Scientist: The target is a TetR/AcrR family transcriptional regulator from Actinomycetes, and the site is a mostly helical surface. We start from a 66-residue minibinder.

Target: MTGHVDRRSAALPAVTKADVREAALTLFAERGYHGTSLRDVANALGLRTPSLYAHIDSKQSLLAEIVAETLDQVVSEFDEVLARTSDPVEQVWEATRVYALHHATHRREALVVNQDTVHLDEPTLTAAQQLRRRHEHSFRQLIIDGTGLGVFTVAAPKLASFAIMEMCVSIARWFREDGDIGADEVARQYAGYALDIAGASRESRPAAAVPALGAPARTHD

Starting binder: MSFWGLLSSVEEMEELLREVEDIPQNRRILVILLTFFAWNHYESGNISEEVYDADIEAAREIARRS

A model of the two together, with the target as the first chain:
């Protein structure tokens, strides 16, 4: 394709790669990867479809970039927690807090990673799955280590890790910026729930956070 | 899929259900996991309604025993 930038685009503020990413991210989050065409993305930006190829190689590459950037951010935030503290209680609390906060403040990215990673071509699919597996295994190890030190009381660390991570993932489905509870407060509450799941030595708290914050009230017909 | 892909996630959940010792702590955590796993992955289109309904019913059964 040897197409050029539309002259109408040159007369208006130029569409950037970031603008394309933003439009695609919104549409993927709302409609899914397969439910979104590049024509839909172009229309959202006031472009003709060929003009997108000045910014992207393919719909697949656009998904791959969104997933890779999101997973890199999640892993980086986790690694920053480990760099700041070696106390197991603080590590689990902070790792859960930043993960929950990510799902409240980067809802579209979280939805796309959760629903559309399976649509990646190889080898990108395997690479993304390996990053997520490593993140979960590292989080699980915090629970294992704390249990070995006697600060947690968890019989099944794998179970606890998956439960904590899945409840955090759910935040992207129900959280709203204009709701009664802010993202930071949700994240702190979910971090507290993670410590309850891990059996940390702290004041009594309600059993699982699910009924209080994360339990879906959604109807499925 | 977040960890293992659609098929792998279902198998891992089933493996967890078989491996996990039937004690009150694990039952409470299983209810959390099954509920959120089912909801997150059904809403993502990664599991069928039949799998969703089965996971929710399993969580209800476990909760009744707790």
């Amino acid at each position: 394709m040897t197409g050029h930038v539309d002259r109408r685009s040159a007369a208006l503020p130029a569409v950037t790669k970031a603008d394309v990413r933003e439009a695609a991210l919104t549409l993927f989050a709302e409609r899914g990867y397969h439910g979104t065409s590049l024509r839909d993305v172009a229309n959202a930006l006031g472009l003709r479809t060929p003009s997108l190829y000045a910014h992207i190689d393919s719909k697949q590459s656009l998904l791959a970039e969104i997933v890779a950037e999101t997973l890199d951010q999640v892993v980086s935030e986790f690694d920053e927690v480990l760099a700041r503290t070696s106390d197991p209680v603080e590590q689990v609390w902070e790792a859960t807090r930043v993960y929950a906060l990510h799902h409240a403040t980067h809802r579209r990215e979280a939805l796309v990673v959760n629903q559309d990673t399976v649509h990646l071509d190889e080898p990108t699919l395997t690479a993304a799955q390996q990053l997520r597996r490593r993140h979960e295994h590292s989080f699980r190890q915090l629970i294992i280590d704390g249990t070995g030190l006697g600060v947690f009381t968890v019989a099944a660390p794998k179970l606890a890790s998956f439960a904590i991570m899945e409840m955090c993932v759910s935040i992207a489905r129900w959280f709203r910026e204009d709701g009664d509870i802010g993202a930071d407060e949700v994240a702190r509450q979910y971090a507290g729930y993670a410590l309850d799941i891990a059996g940390a030595s702290r004041e009594s708290r309600p059993a699982a956070a699910v009924p209080a914050l994360g339990a879906p009230a959604r109807t499925h017909d | 899929m977040s960890f293992w892909g659609l098929l792998s996630s279902v198998e891992e959940m089933e493996e967890l259900l078989r491996e996990v010792e039937d004690i009150p702590q694990n039952r409470r955590i299983l209810v959390i996991l099954l509920t959120f796993f089912a909801w997150n992955h059904y809403e993502s289109g990664n599991i069928s309604e039949e799998v969703y309904d089965a996971d929710i019913e399993a969580a209800r059964e476990i909760a009744r025993r707790s």

How do they fit together?

Colleague: The structures and binding effects here are all model predictions, not experimental findings. The binder's second helix lays Ile29, Leu33 and Phe36 along a target strip that includes Leu159, Phe162, Ala163 and Met167. Further on, binder Asn40 and His41 hydrogen-bond to target Glu166.

Scientist: What happens to the binder with Ser2Val, Glu12Trp and Tyr42Leu?

Colleague: That design is far inferior by the score, with no reliable placement on the target. Ser2 had a backbone hydrogen bond to target Arg132, Glu12 grazed Lys158 and Phe162, and Tyr42 had no stable partner. Any of the three could be responsible.

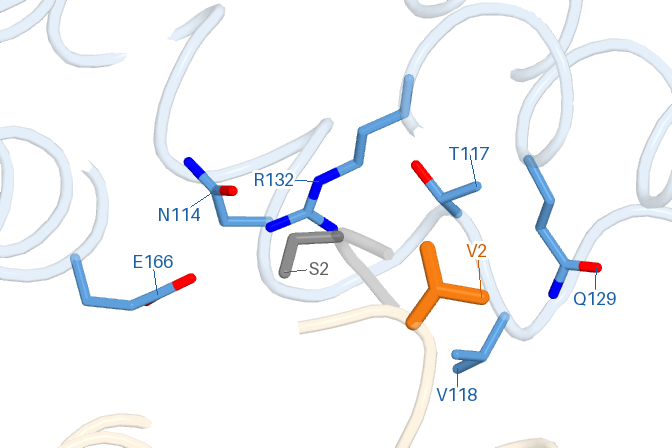
Ser2Val near target Gln129 and Arg132, with the old side chain gray, the new one orange and target residues blue. In every panel, a dashed line is a polar contact in that particular model; the description keeps to bonds found in a majority of the models.

Scientist: And Glu12Met alone?

Colleague: By the score it is far inferior, and again the model cannot place it. Glu12's faint contacts don't explain that, although its charge may suit nearby target Lys158.

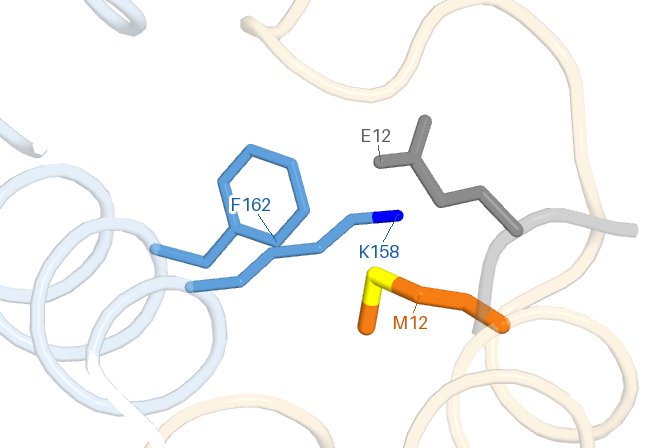
Glu12Met, overlaid on the parent's pose, beside target Lys158 and Phe162.

Scientist: What about Ser44Ile?

Colleague: It is inferior by the score. Ser44, on the second helix, hydrogen-bonds to target Asn114 and Arg173. Isoleucine keeps only the contact with Gln115, and the binder shifts. A larger, branched side chain may fit poorly here.

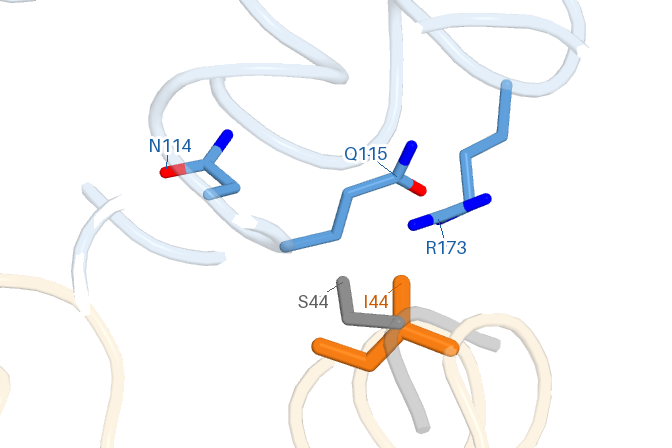
Ser44Ile with target Asn114, Gln115 and Arg173.

Scientist: How do Phe3Met, Glu12Asp, Leu30Pro and Glu43Asp fare?

Colleague: The score makes them far inferior, and no dependable complex emerges. Phe3 and Glu12 were marginal contacts, while Leu30 met target Leu159 and Glu43 met Arg173. Proline could disrupt the second helix, but it isn't tested separately.

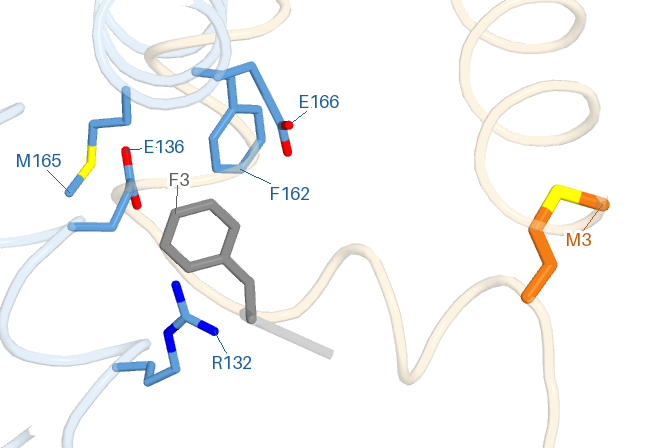
Phe3Met, overlaid on the parent's pose, near target Arg132 and Glu166.

Scientist: Suppose we take Leu33Ala, Phe36Ile, Phe37Met and Asn40Ala.

Colleague: Far inferior by the score, with the docking left uncertain. All four lie on the second helix around target Glu166. The alanines remove Leu33's nonpolar bulk and Asn40's hydrogen-bonding amide, which plausibly undermines the center of the interface.

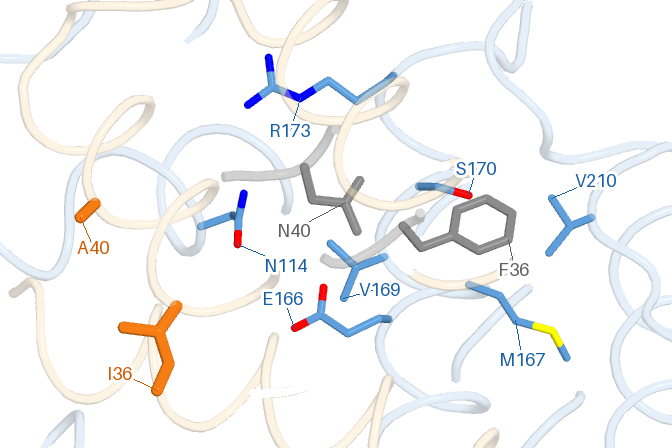
Phe36Ile and Asn40Ala, overlaid on the parent's pose, with target Glu166, Met167 and Ser170.

Scientist: What of Glu12Tyr, Phe36Met and Phe37Lys?

Colleague: This design is far inferior by the score. Tyr12 touches target Phe162 and Lys37 forms a salt bridge with Glu166, but Met36 lacks the phenylalanine's contact with Ser170. The binder moves, and its Gln25 and Ile29 lose target Thr153 and Ile197. A new salt bridge doesn't guarantee a better interface.

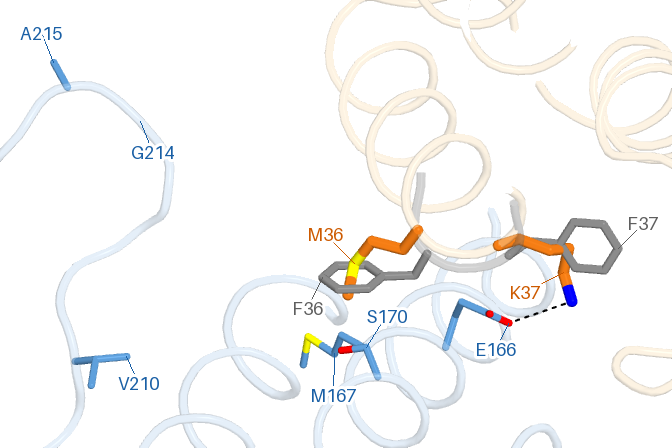
Phe36Met and Phe37Lys with target Glu166, Met167 and Ser170.

Scientist: And Ser8Ile?

Colleague: It is superior by the score and becomes the parent sequence. Ser8, in the N-terminal loop, had no steady partner, whereas isoleucine rests against target Phe162. As the binder resettles, Trp4 reaches target Val118 and Gly5's backbone hydrogen-bonds to Arg132. Covering the aromatic ring with a nonpolar group probably helps anchor the loop.

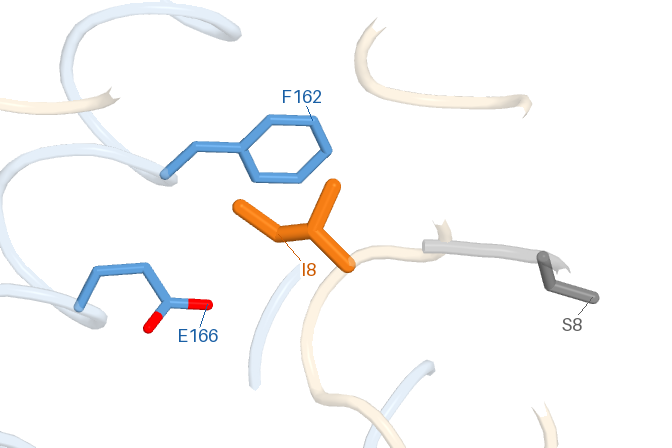
Ser8Ile by target Phe162 and Glu166, with the old binder overlaid on the new pose.

Scientist: From there, what do Glu19Val, Phe36Ser and Asp53Gly do?

Colleague: They leave it far inferior by the score, without a trustworthy pose. Valine cannot keep Glu19's salt bridge to target Lys158, and serine offers little of Phe36's surface against Met167. Asp53 had no stable contact, though glycine may loosen the third helix.

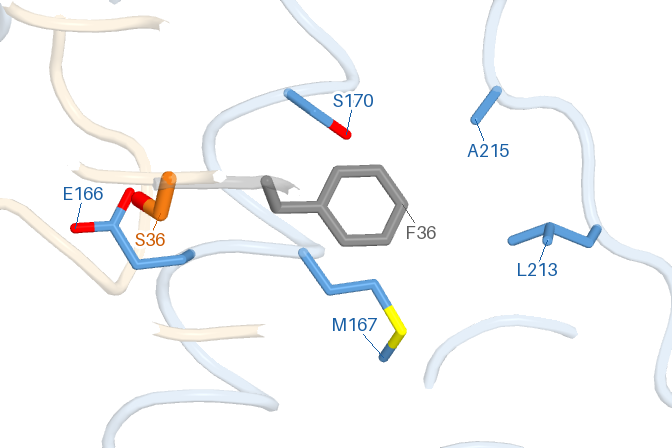
Phe36Ser, overlaid on the parent's pose, with target Glu166, Met167 and Ser170.

Scientist: How about Leu7Met, Gln25Trp and Asn46Thr?

Colleague: The result is far inferior by the score and can't be docked reliably. Leu7 lay against target Met165 and Glu166. Gln25 hydrogen-bonded to the backbone of target Thr153 and Ala155, and Asn46 to that of Asn114 and Gln115. Replacing both amides may loosen both ends of the second helix.

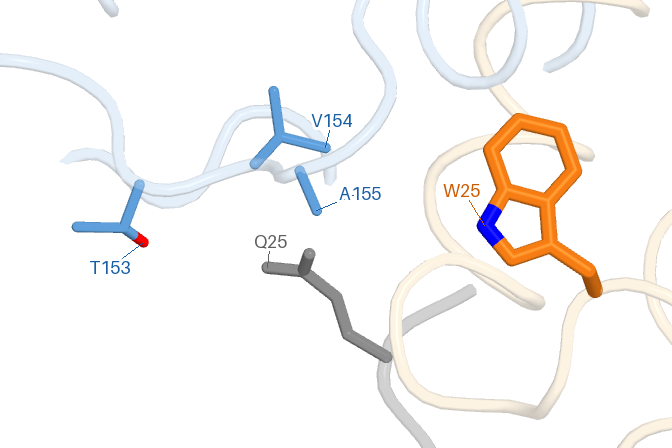
Gln25Trp, overlaid on the parent's pose, with target Thr153, Val154 and Ala155.

Scientist: What follows from Leu7Asn, Leu33Lys, Phe37Asp and Tyr42Trp?

Colleague: A design far inferior by the score, with no settled placement. Lysine would bring charge to Leu33's nonpolar seat on target Leu159 and Phe162, and Asp37 would face the likewise negative Glu166. Either could be costly.

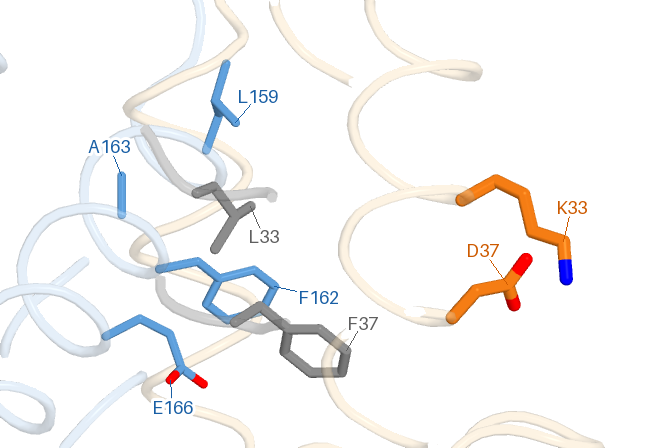
Leu33Lys and Phe37Asp, overlaid on the parent's pose, with target Leu159, Phe162 and Glu166.

Scientist: And Ile8His, Ile29Phe, Asn40Thr and Glu43Arg?

Colleague: By the score, far inferior, and the arrangement is unresolved. Both isoleucines had nonpolar partners, target Phe162 for Ile8, and Leu159 and Ile197 for Ile29. Threonine may be too short for Asn40's bonds, and Arg43 might repel target Arg173.

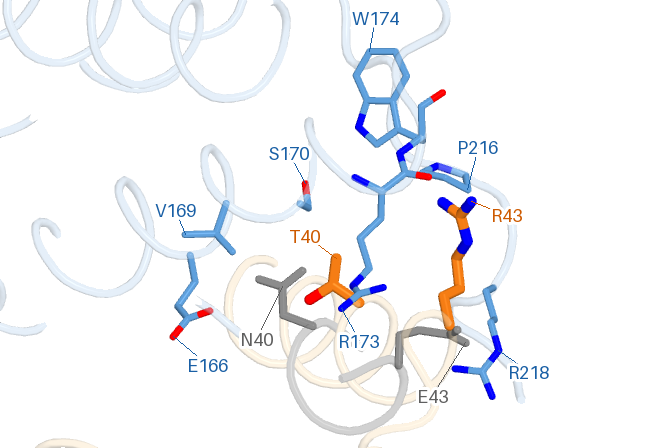
Asn40Thr and Glu43Arg, overlaid on the parent's pose, with target Glu166 and Arg173.

Scientist: What about Phe3Asn, Trp4Pro and Trp39Gln?

Colleague: That design is superior by the score, and all three enter the parent sequence. Asn3 gains contact with target Val118, while Pro4 keeps Val118 and Leu125 and adds a backbone hydrogen bond to Gln129. Trp39 lay across target Ser170, Arg173 and Trp174; glutamine instead hydrogen-bonds to Arg173 and Asp221. Binder Asn40 also gains a bond to Arg173. Polar groups may suit that charged edge, though the credit can't be divided.

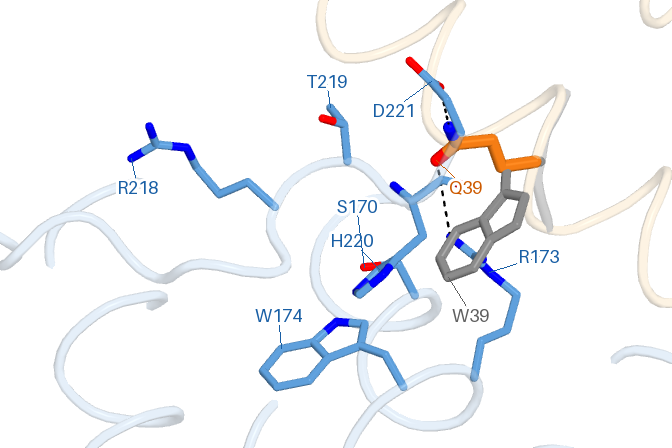
Trp39Gln with target Arg173, Trp174 and Asp221.

Scientist: Suppose we apply Pro4Trp, Ile8Ser and Gln39Trp.

Colleague: Those reversions are inferior by the score. The binder shifts, Trp4 only skims target Arg132 and Arg133, Ser8 loses Phe162, and Trp39 trades hydrogen bonds for surface contact. Asn3 remains, but evidently cannot sustain the gains by itself.

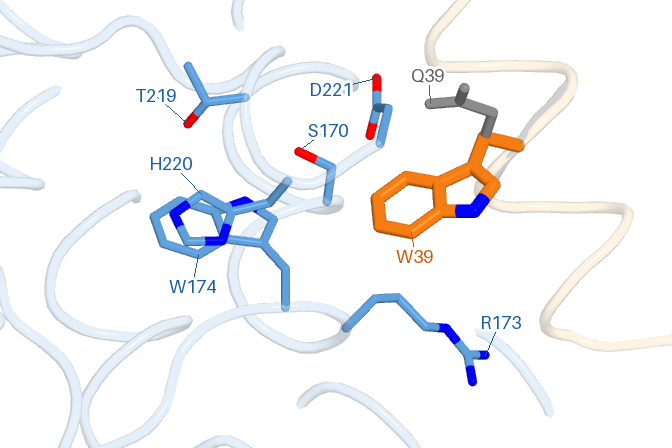
Gln39Trp with target Ser170, Arg173 and Trp174.

Scientist: How do Asn3Tyr, Asn26Asp, Ile29Pro and Leu33Tyr compare?

Colleague: They are far inferior by the score, and the model finds no convincing fit. Positions 26, 29 and 33 all met target Leu159. A charge, a helix-breaking proline and a bulky ring could each disturb that patch.

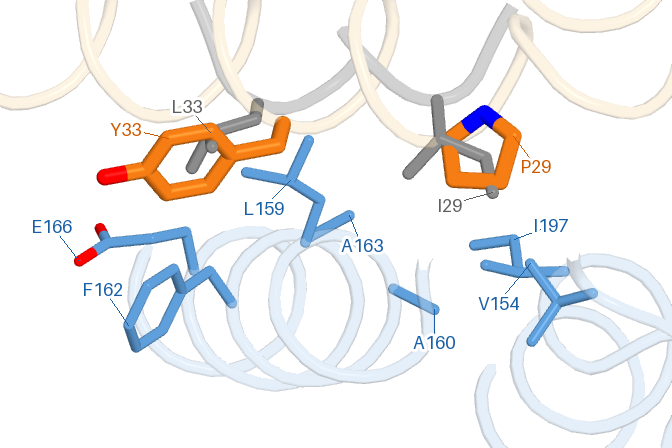
Leu33Tyr and Ile29Pro, overlaid on the parent's pose, with target Leu159, Phe162 and Ile197.

Scientist: And Gly5Phe, Ile8Asp and Asn40His?

Colleague: The score puts this design down as far inferior. The binder moves, Phe5 lacks glycine's backbone bond to target Arg132, and Asp8 leaves Phe162. His40 retains a bond to target Glu166 but loses those to its backbone and to Arg173. Several anchors seem to weaken together.

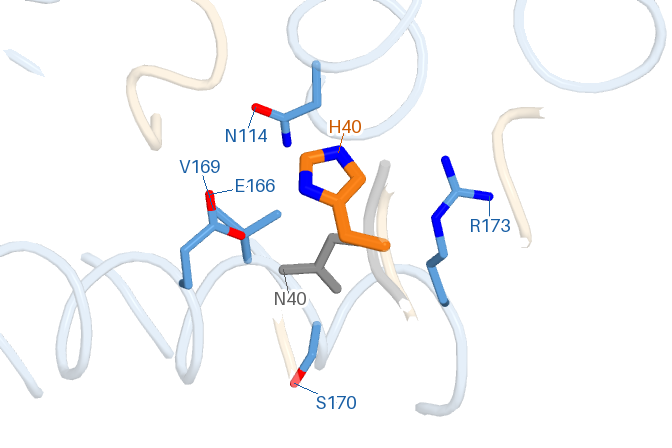
Asn40His with target Glu166, Ser170 and Arg173.

Scientist: What do Ile23Thr, Asn40Asp, His41Asn and Glu43His give?

Colleague: A design inferior by the score. Asp40 makes a salt bridge with target Arg173 and a hydrogen bond to Asn114, but sits close to negative Glu166. Asn41 loses histidine's bond to Glu166, His43 still touches Arg173, and Thr23 gives up only a faint contact. A neutral amide at 40 probably suits its oppositely charged neighbors better.

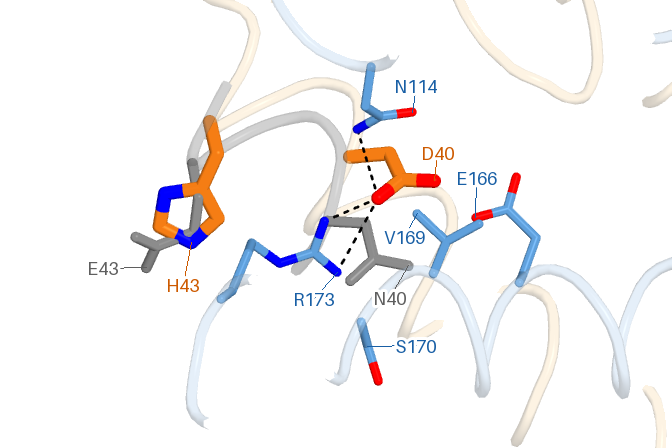
Asn40Asp and Glu43His with target Asn114, Glu166 and Arg173.

Scientist: What about Leu6Val, Val20Pro, Leu33Val and Phe36Tyr?

Colleague: Far inferior by the score, with no credible pose. Val20 and Leu33 both met target Leu159, and Phe36 met Met167. Shortening Leu33 or adding a hydroxyl to Phe36 might spoil the fit, but neither is isolated.

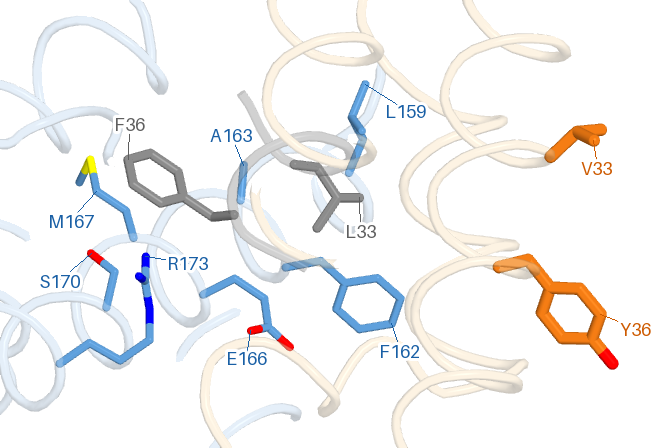
Leu33Val and Phe36Tyr, overlaid on the parent's pose, with target Leu159, Phe162 and Met167.

Scientist: And Leu6Met, Met13Val, Glu15Arg and Ser44Ala?

Colleague: This design is superior by the score, so it becomes the parent sequence. Ser44 was by now only touching target Gln115; alanine touches Asn114 too, consistent with a preference for small side chains. Met6 and Val13 have no steady partners, and Arg15 lies near Lys158, an unfavorable pairing of like charges. Meanwhile binder Glu12 gains a salt bridge to Lys158 and contact with Phe162. No single mutation can claim the gain.

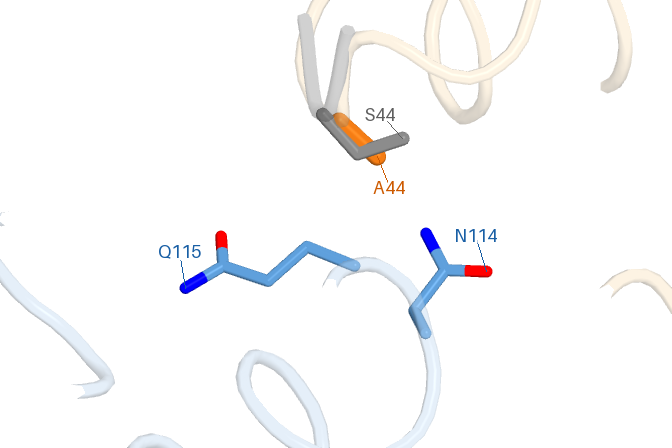
Ser44Ala with target Asn114 and Gln115.

Scientist: Which design is best overall?

Colleague: That last one, which is far superior to the start by the score and has a confidently predicted interface. It carries Phe3Asn, Trp4Pro, Leu6Met, Ser8Ile, Met13Val, Glu15Arg, Trp39Gln and Ser44Ala.

Final binder: MSNPGMLISVEEVERLLREVEDIPQNRRILVILLTFFAQNHYEAGNISEEVYDADIEAAREIARRS

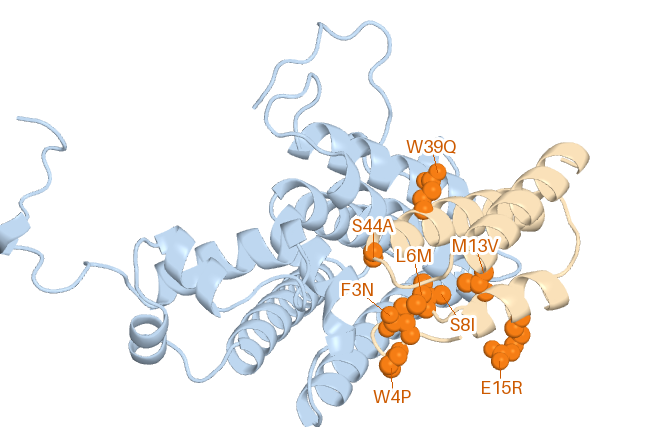
The final complex, with the target pale blue, the binder pale orange and side chains that differ from the start as orange spheres.

Scientist: So what does this target want from a binder?

Colleague: The predictions favor an intact second helix with nonpolar Ile29, Leu33 and Phe36 against the target's Leu159-to-Met167 strip, and Ile8 covering target Phe162. They favor hydrogen bonds from binder Gln25 to the target backbone, and from Gln39, Asn40 and His41 to target Glu166 and Arg173. Binder Pro4 and Gly5 hold the loop by target Gln129 and Arg132, Glu12 is best kept near Lys158, and position 44 suits something small.

They disfavor prolines in the second helix, charge at 8 or 33, and acids beside target Glu166. Only the lessons at 8, 12 and 44 draw on single mutations; the rest are inferred from combinations.